# Editing a nanobody against an Amycolatopsis polyketide cyclase

The target is the Amycolatopsis protein annotated as polyketide cyclase / dehydrase and lipid transport.

Target sequence: MLRQGVTRSIGIAARPADVVAFVADPETMPRYAPEFAKSVTPSGAAWVAETSRGTLQVSPVVAAAAGTVDFHLTAADGSVTVAHTRTFANGDGAEFVFTLLLPESAAADVLADQGRVLEVELARLKELLETS

Starting nanobody, numbered sequentially along the chain: QVQLVETGGGLVQPGGSLRLSCAASGFTFSFYSMGWARQVPGKGLEWVSYILPAGNTIYQDSVKGRFTISRDNAKSTVYLQMNSLKPEDTAVYYCATRHFSVEENRFIFSWGQGTQVTVSS

A model of the two together, with the target as the first chain:
């Protein structure tokens, strides 16, 4: 069953490698995505996130040479959702791309609202990486 | 390169207090979680306390209420205030941070050399 993609991107005045290194660490999520992740703490080889949708296990899958960081989010029932990210060079800085896949049944206003939330989150990420 | 330097260890009587400091350099300190671990004689290495970039703190149950972790991002320093010390707190205490290495495509832990804390009558 094909899902519905919501994708947003943003230019960041930082090296692509620095963006990847920052994003690869799930413990930074509450700083740019507090609406999603209230806290993210280590648990063995993965992380546990306390989110608006309950407790999730977070497992980053990183291919740094390709600029990808995919977050495997496992719910209590064992179901897995993946949030996809990619970073690549944009002039002297970076372009950061974030994609969510929502259910086929998701309404157009839900998709639009998710896009607006992503834009806010990406703007926060940009600010964090550019002011440090 | 990442450098972590612990200070503040020593000999103290049960019930006493010590404050450990860890000066960090070679990375953007405010981006990363900082922690303390200890090597207790006859046991393996165990985490003691952890402070996240957002400021949340986590403690091992045996130290809750007695130990306080804090950080000063302007000084790139993390602290461990240890009160009501017990003989079982005797250990080498290590400062640590975890960061993602793009070159190695994995998380890397960086550790200091450790500082000895001895709680003894």
């Amino acid at each position: 069953m094909l899902r519905q993609g919501v994708t947003r991107s943003i230019g960041i005045a930082a090296r692509p490698a620095d963006v990847v290194a920052f994003v690869a660490d799930p413990e930074t999520m509450p700083r740019y995505a507090p609406e999603f992740a209230k806290s993210v703490t280590p648990s063995g080889a993965a992380w546990v996130a306390e989110t608006s949708r309950g407790t999730l296990q977070v497992s980053p899958v990183v291919a740094a040479a390709a600029g990808t960081v995919d977050f495997h989010l496992t719910a209590a029932d064992g179901s897995v959702t993946v949030a996809h990210t990619r970073t690549f060079a944009n002039g002297d800085g970076a372009e950061f791309v974030f994609t969510l896949l929502l259910p086929e049944s998701a309404a157009a206003d839900v998709l639009a609202d998710q896009g607006r939330v992503l834009e806010v989150e990406l703007a926060r990420l940009k600010e964090l990486l550019e002011t440090s | 390169q990442v450098q972590l330097v612990e200070t503040g260890g020593g000999l103290v009587q049960p019930g006493g207090s010590l404050r450990l400091s860890c000066a960090a350099s070679g990375f953007t300190f405010s981006f990363y979680s900082m922690g303390w671990a200890r090597q207790v004689p006859g046991k393996g290495l165990e985490w003691v306390s952890y402070i996240l970039p957002a400021g949340n703190t986590i403690y091992q149950d045996s130290v809750k209420g007695r130990f306080t972790i804090s950080r000063d991002n302007a000084k790139s320093t993390v602290y461990l205030q240890m009160n009501s010390l017990k003989p079982e707190d005797t250990a080498v205490y290590y400062c640590a941070t975890r960061h993602f290495s793009v070159e190695e495509n994995r998380f890397i832990f960086s550790w200091g050399q450790g500082t000895q804390v001895t709680v003894s009558s």

Every structure and outcome here comes from computation, and no affinity has been measured.

## Trial 1: valine 102 to glutamate, asparagine 105 to serine

How do these two edits in the binder's CDR3 compare with the starting design, the first parent?

Prediction: Computed binding goes down sharply, and the variant has no reliable pose. In the parent, Val102 rests against the target's helical Ala17, Val20, Ala21 and Ala64, while Asn105 hydrogen-bonds to the target backbone at Val62 and Ala64. Burying a charge in that nonpolar patch is probably costly, and serine may be too short to reach the backbone.

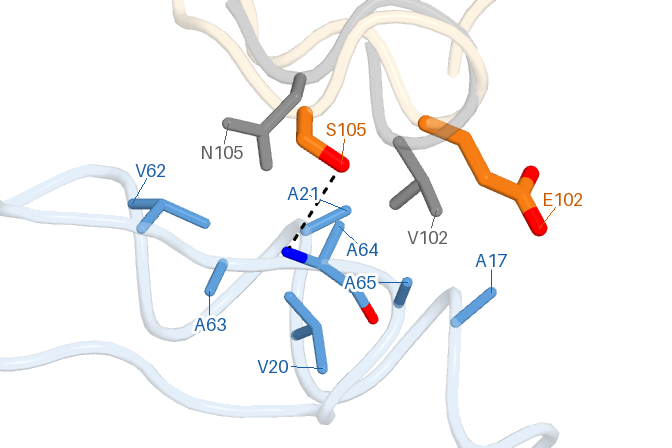
Valine 102 to glutamate and asparagine 105 to serine near target Ala17, Val20, Ala21, Val62 and Ala64, with old side chains gray, new ones orange and target residues blue. Here and below, any dashes link polar atoms that lie close in one sampled model; a bond that most other predictions lack is treated as absent in the text.

## Trial 2: phenylalanine 31 to methionine, valine 102 to aspartate

What follows from a flexible side chain in CDR1 and a short acid in CDR3?

Prediction: The variant comes out far behind, with no dependable placement. The parent's Phe31 lies against target Phe22, Leu129 and Ser132, a mostly hydrophobic site that methionine may fill less well. Aspartate again brings charge to the nonpolar patch.

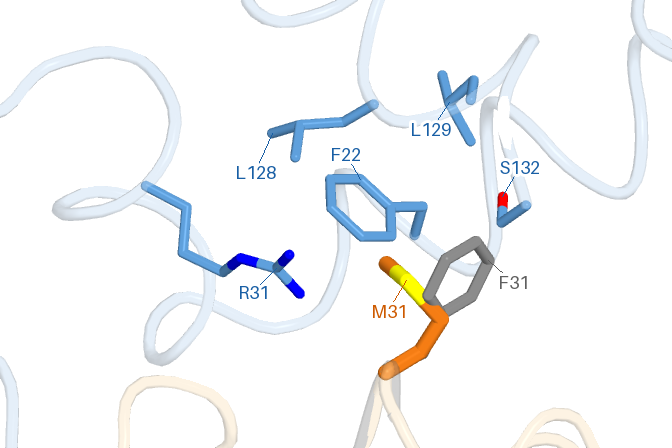
Phenylalanine 31 to methionine, overlaid on the parent's pose, near target Phe22, Leu129 and Ser132.

## Trial 3: arginine 98 to lysine, asparagine 105 to serine

How does CDR3 fare with a different base and a smaller polar residue?

Prediction: Predicted binding is weaker. Lys98 keeps arginine's salt bridges to target Asp25 and Glu27, but Ser105 loses both backbone hydrogen bonds and only grazes target Ala64. That loss is the likelier cause, though neither edit is tested alone.

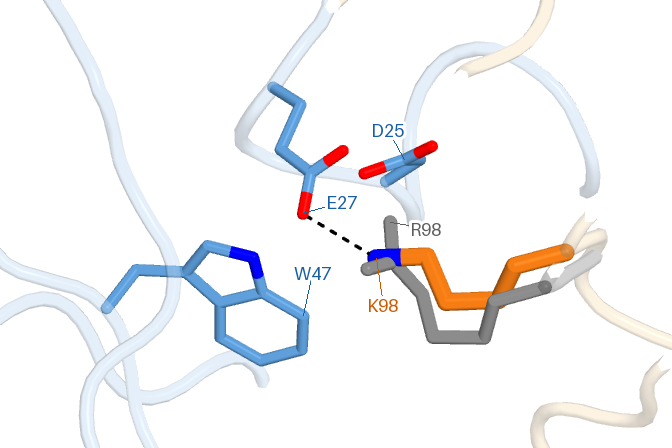
Arginine 98 to lysine beside target Asp25, Glu27 and Trp47.

## Trial 4: isoleucine 58 to leucine, arginine 98 to aspartate

What happens when an isomer swap in CDR2 accompanies a charge reversal?

Prediction: Predicted affinity falls steeply, and the pose becomes uncertain. The parent's Ile58 touches Thr41 on a target strand, and leucine offers similar chemistry. Asp98, however, would face the target acids Asp25 and Glu27, presumably replacing attraction with repulsion.

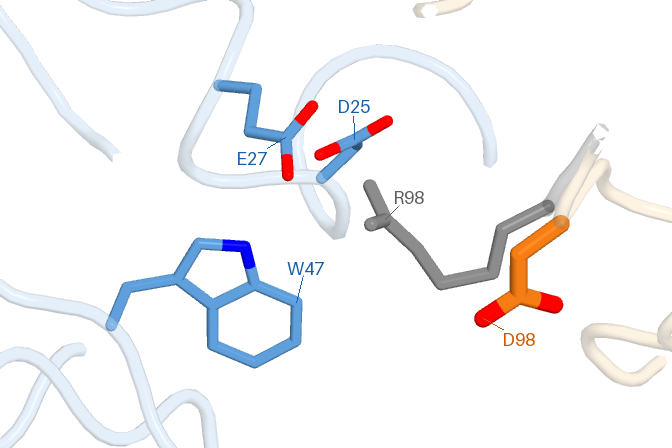
Arginine 98 to aspartate, overlaid on the parent's pose, near target Asp25 and Glu27.

## Trial 5: tyrosine 32 to histidine, glutamate 104 to leucine

What comes of a smaller ring in CDR1 and one less acid in CDR3?

Prediction: Predicted affinity rises greatly, and this variant becomes the parent. The contacts do not explain why. Tyr32 only brushes target Asp25, and His32, Glu104 and Leu104 make no consistent target contact. Altered loop shape or less negative charge near an acidic surface could contribute.

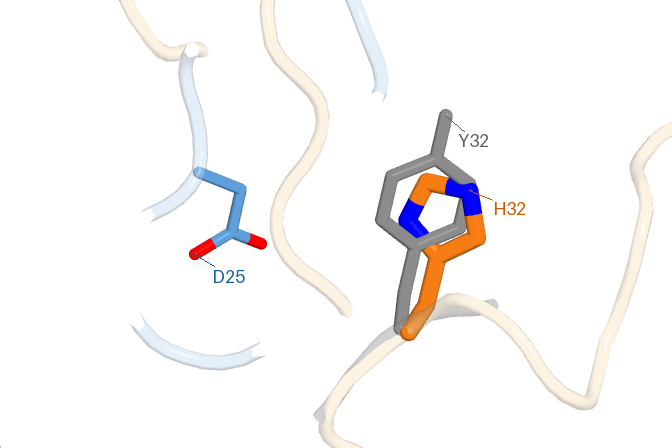
Tyrosine 32 to histidine near target Asp25.

## Trial 6: threonine 28 to phenylalanine, phenylalanine 100 to isoleucine

What if CDR1 gains an aromatic ring while CDR3 gives one up?

Prediction: The pair is predicted to be severely damaging, leaving no trustworthy pose. In the parent, Thr28 meets target Ser132, and Phe100 sits against target Ala21, Ala24 and Val62. Branched isoleucine may not cover that surface as a flat ring does, and Phe28 could add crowding.

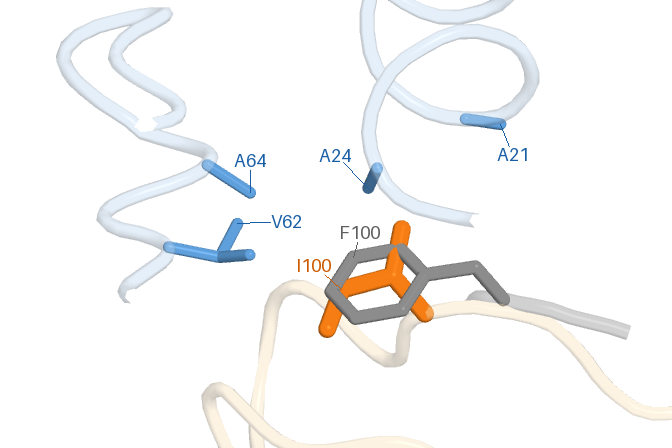
Phenylalanine 100 to isoleucine near target Ala21, Ala24 and Val62.

## Trial 7: phenylalanine 31 to serine, phenylalanine 100 to tyrosine

How do hydroxyl-bearing residues serve in place of these two phenylalanines?

Prediction: Computed binding drops a long way, and no convincing pose emerges. Serine is probably too small to replace Phe31 against target Phe22, Leu128, Leu129 and Ser132. Tyr100 keeps a ring but may push a hydroxyl into the nonpolar site around target Val62.

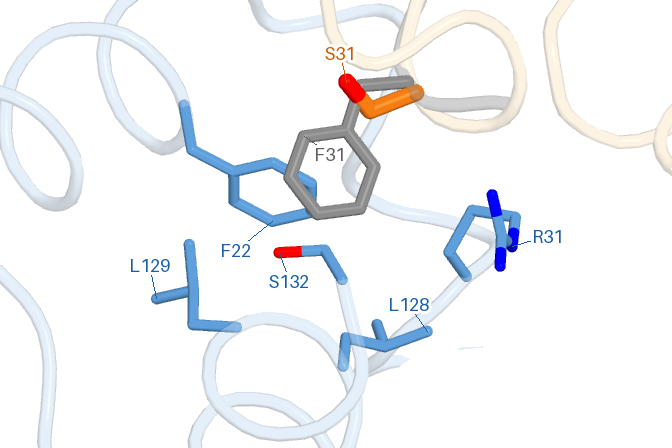
Phenylalanine 31 to serine, overlaid on the parent's pose, near target Phe22, Leu128 and Leu129.

## Trial 8: phenylalanine 31 to methionine, alanine 54 to leucine

What is the effect of aliphatic replacements in both CDR1 and CDR2?

Prediction: Predicted binding is much weaker. Met31 retains target Phe22 and Leu128 but loses Leu129 and Ser132. Leu54 presses against target Pro30 and Arg31, which alanine only skims. Elsewhere, binder Arg98 gains target Trp47 and binder Leu52 loses target Glu27. The new contacts apparently do not offset the losses.

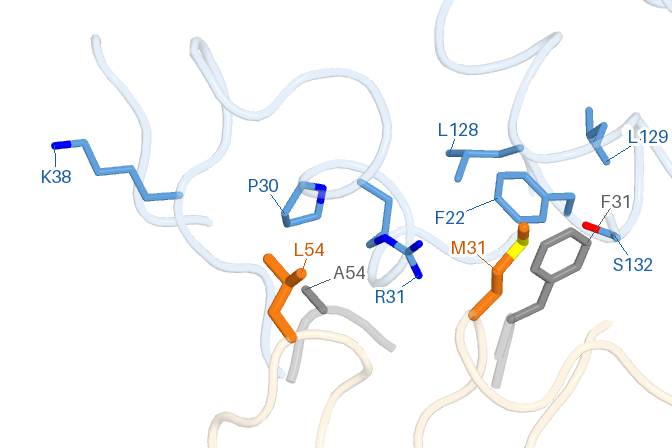
Phenylalanine 31 to methionine and alanine 54 to leucine near target Phe22, Pro30, Arg31 and Leu128.

## Trial 9: proline 53 to tyrosine, phenylalanine 107 to tyrosine

How does the design respond to new tyrosines in CDR2 and CDR3?

Prediction: It comes out behind in the prediction. Tyr53 extends proline's contact with target Glu27 to Phe22, Thr28 and Arg31. Tyr107 keeps target Trp47, trades Asp25 for Ala24 and Pro60, and hydrogen-bonds to the Ala24 backbone.

Meanwhile, binder Ser30 loses its hydrogen bond to target Arg31. Binder Arg98 gives up both salt bridges, meeting target Trp47 and the Gly44 backbone instead. Those losses plausibly outweigh the gains.

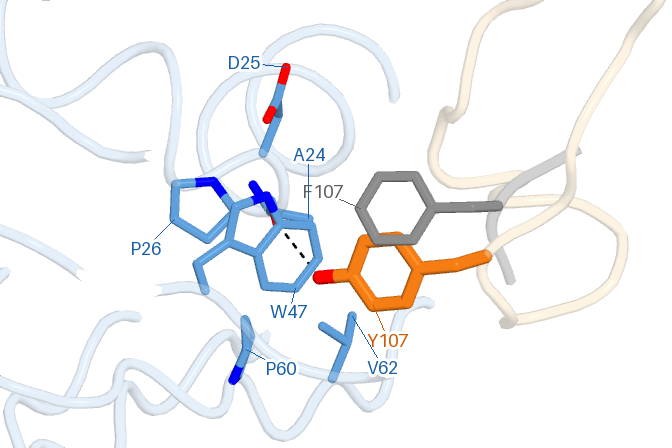
Phenylalanine 107 to tyrosine near target Ala24, Asp25, Trp47 and Pro60.

## Trial 10: serine 30 to leucine, valine 102 to proline

What results from a larger residue in CDR1 and a rigid one in CDR3?

Prediction: Computed binding goes down. Leu30 preserves the backbone hydrogen bond with target Arg31. Pro102 still touches target Ala17 and Ala21 but loses Val20 and Ala64, suggesting that this patch needs coverage as well as nonpolar chemistry.

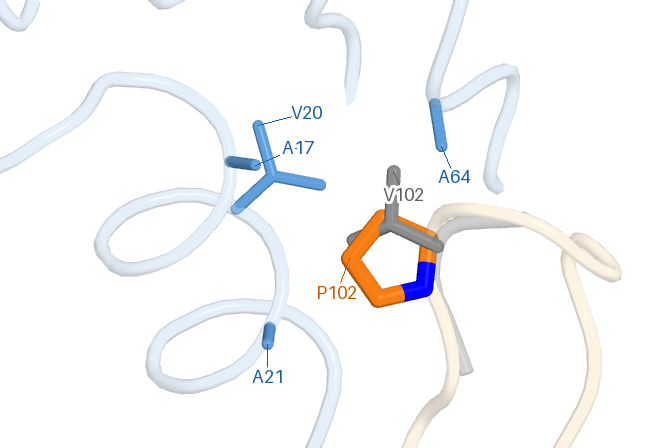
Valine 102 to proline near target Ala17, Val20, Ala21 and Ala64.

## Trial 11: phenylalanine 31 to methionine, arginine 98 to tyrosine

Where does the design land with methionine in CDR1 and an uncharged ring in CDR3?

Prediction: It lands far behind the parent, without a credible modelled pose. Tyrosine cannot form Arg98's salt bridges to target Asp25 and Glu27, and methionine again removes the ring beside target Phe22. Either could be responsible.

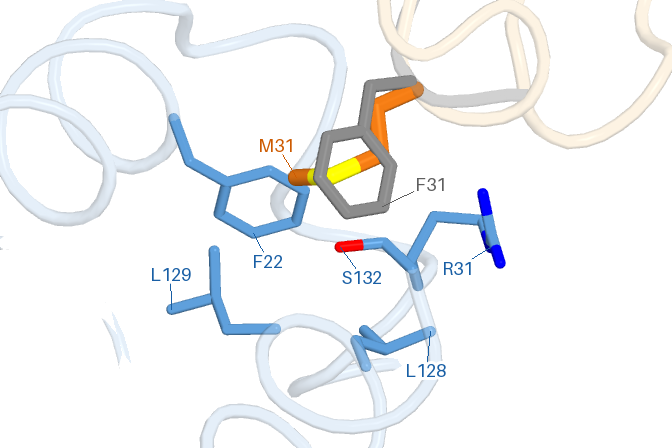
Phenylalanine 31 to methionine, overlaid on the parent's pose, near target Phe22, Leu128 and Leu129.

## Trial 12: leucine 52 to valine, valine 102 to methionine

What does shortening one hydrophobic side chain and lengthening another do?

Prediction: The pair is predicted to be advantageous and is carried forward as the parent. Val52 in CDR2 keeps target Glu27 and Thr41, and Met102 keeps all of valine's partners. Binder Ile58 now also reaches target Pro42, and binder Asn105 rests against target Ala64. The fit may be snugger, but neither edit can be credited alone.

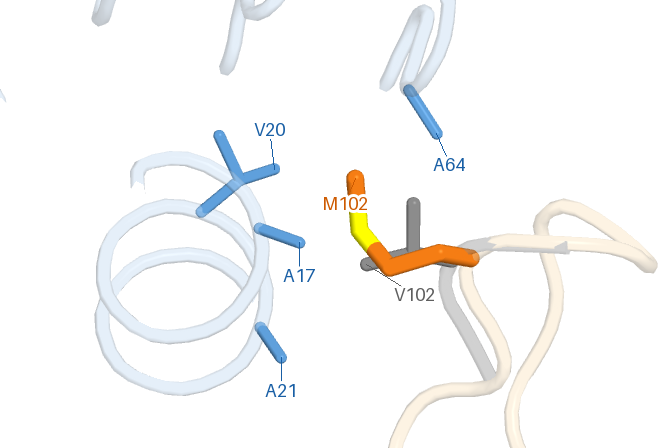
Valine 102 to methionine near target Ala17, Val20, Ala21 and Ala64.

## Trial 13: isoleucine 58 to leucine, methionine 102 to valine

How does restoring valine in CDR3 play out alongside leucine in CDR2?

Prediction: Predicted affinity is about the same, and the parent stays. Leu58 matches isoleucine's contacts with target Thr41 and Pro42. Val102 loses target Val20, and binder Asn105 no longer rests against target Ala64. Both positions seem to allow some hydrophobic variation.

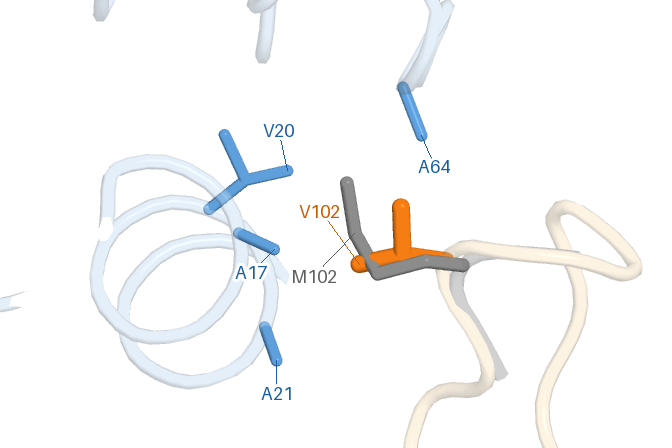
Methionine 102 to valine near target Ala17, Val20, Ala21 and Ala64.

## Trial 14: phenylalanine 31 to histidine, tyrosine 50 to asparagine

What happens when two large aromatic residues become smaller and more polar?

Prediction: Predicted affinity falls. His31 keeps the phenylalanine's contacts and adds hydrogen bonds to target Ser132 and the Leu128 backbone. Asn50 in CDR2 hardly reaches target Glu27 and Pro42, whereas tyrosine lies against both and hydrogen-bonds to Glu27. Binder Met102 also loses target Ala21. The shortened residue 50 is the more apparent liability.

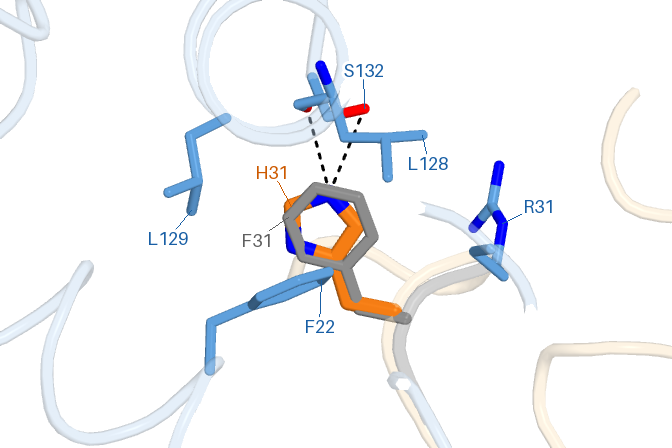
Phenylalanine 31 to histidine near target Phe22, Leu128, Leu129 and Ser132.

## Trial 15: proline 53 to arginine, phenylalanine 100 to leucine

How do a positive charge in CDR2 and an aliphatic residue in CDR3 perform?

Prediction: Computed binding goes down heavily, with no settled pose. Arginine might complement target Glu27, but replacing the proline that touches it could disturb the loop. Leu100, like isoleucine before it, may fit target Ala21, Ala24 and Val62 less well than phenylalanine.

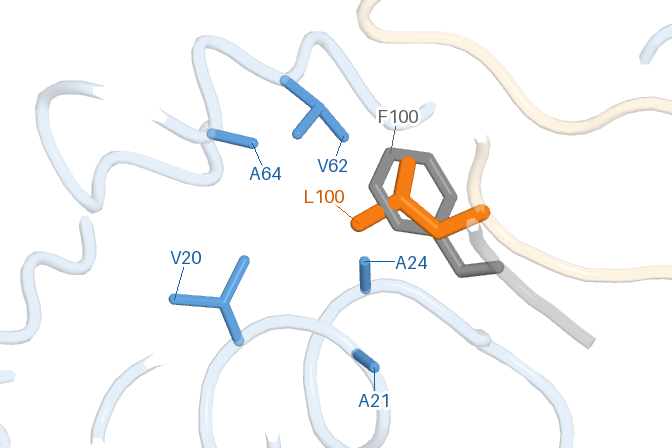
Phenylalanine 100 to leucine near target Ala21, Ala24 and Val62.

## Trial 16: threonine 28 to serine, serine 33 to asparagine

What do two polar-for-polar edits in CDR1 do?

Prediction: They are predicted to be highly damaging, and the binder cannot be placed reliably. Thr28 has only a glancing contact with target Ser132 in this parent, but Ser33 hydrogen-bonds to target Glu27. Asparagine may be too large for that spot.

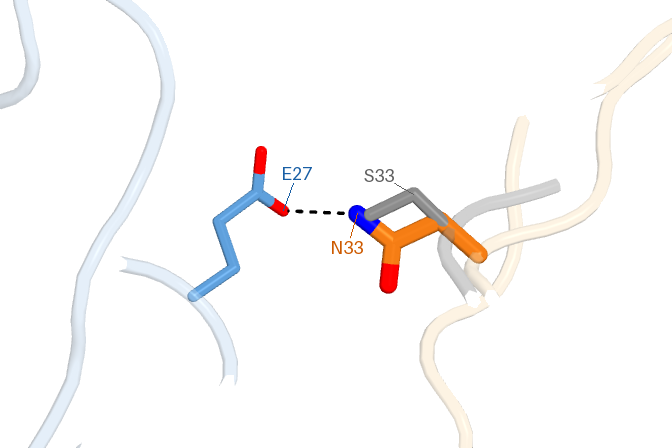
Serine 33 to asparagine beside target Glu27.

## Trial 17: tyrosine 50 to asparagine, asparagine 105 to tryptophan

What follows when a CDR2 residue shrinks and a CDR3 residue grows?

Prediction: Predicted binding is far weaker, and the pose is unresolved. Asn50 again removes the tyrosine that bonds to target Glu27. Bulky tryptophan probably cannot reproduce Asn105's hydrogen bonds to the target backbone at Val62 and Ala64.

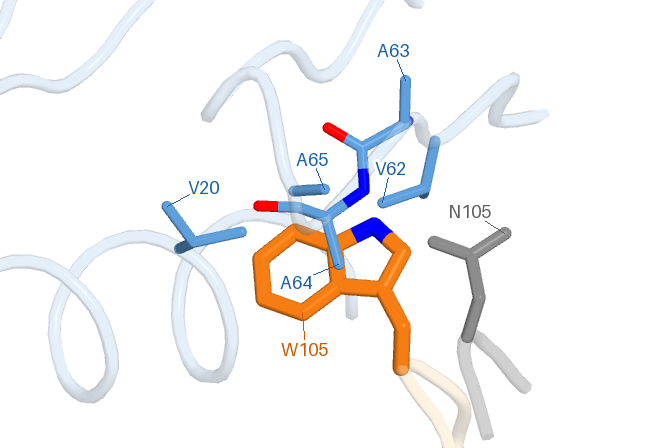
Asparagine 105 to tryptophan, overlaid on the parent's pose, near target Val62, Ala63 and Ala64.

## Trial 18: isoleucine 58 to glutamine, phenylalanine 107 to arginine

How do polar side chains fare at these two hydrophobic positions?

Prediction: Predicted affinity falls substantially. Gln58 exchanges isoleucine's contacts with target Thr41 and Pro42 for a hydrogen bond to the Pro42 backbone. Arg107 still touches target Trp47 but loses Asp25, forming no salt bridge with it. Lost nonpolar contact is a plausible cause.

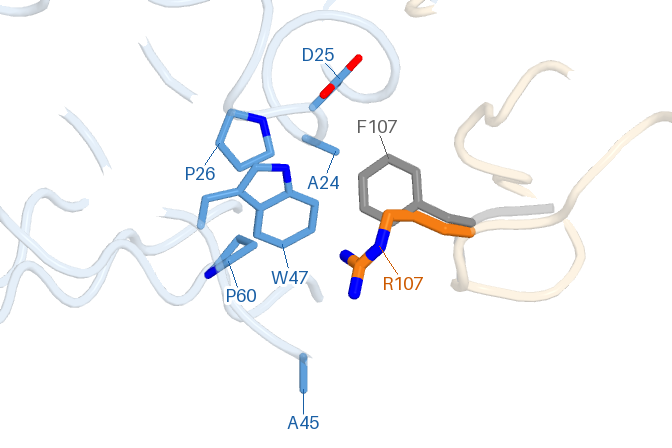
Phenylalanine 107 to arginine near target Asp25 and Trp47.

## The final design

The best design comes from trial 12. It carries tyrosine 32 to histidine, leucine 52 to valine, valine 102 to methionine and glutamate 104 to leucine. Its predicted binding is far stronger than the starting design's, and its interface is modelled with confidence.

Final sequence: QVQLVETGGGLVQPGGSLRLSCAASGFTFSFHSMGWARQVPGKGLEWVSYIVPAGNTIYQDSVKGRFTISRDNAKSTVYLQMNSLKPEDTAVYYCATRHFSMELNRFIFSWGQGTQVTVSS

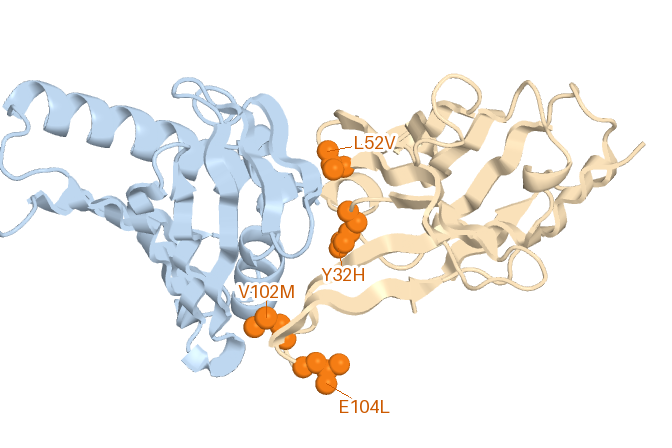
The final complex, with the target pale blue, the binder pale orange and side chains that differ from the start as orange spheres.

## What this target wants from a binder

Because the edits come in pairs, preferences at single positions are inferences. At the target's acidic Asp25 and Glu27, the predictions favor a positive charge at binder position 98, with Ser33 and Tyr50 hydrogen-bonding to Glu27. Binder Asn105 suits the target backbone at Val62 and Ala64.

On the nonpolar surfaces, they favor binder Phe31 against target Phe22 and Leu129, Phe100 against target Ala21, Ala24 and Val62, and Phe107 against target Trp47. Methionine or valine at binder position 102 suits the helical patch, and isoleucine or leucine at 58 suits target Thr41 and Pro42. His32 with Leu104 is worth keeping despite the lack of steady contacts, as are Val52 and Pro53.

The predictions disfavor acids or proline at binder position 102, loss of the positive charge at 98, removal of the rings at 31, 50, 100 or 107, and resizing the hydrogen-bonding residues at 33 and 105. New contacts do not appear to help when established ones are lost in exchange.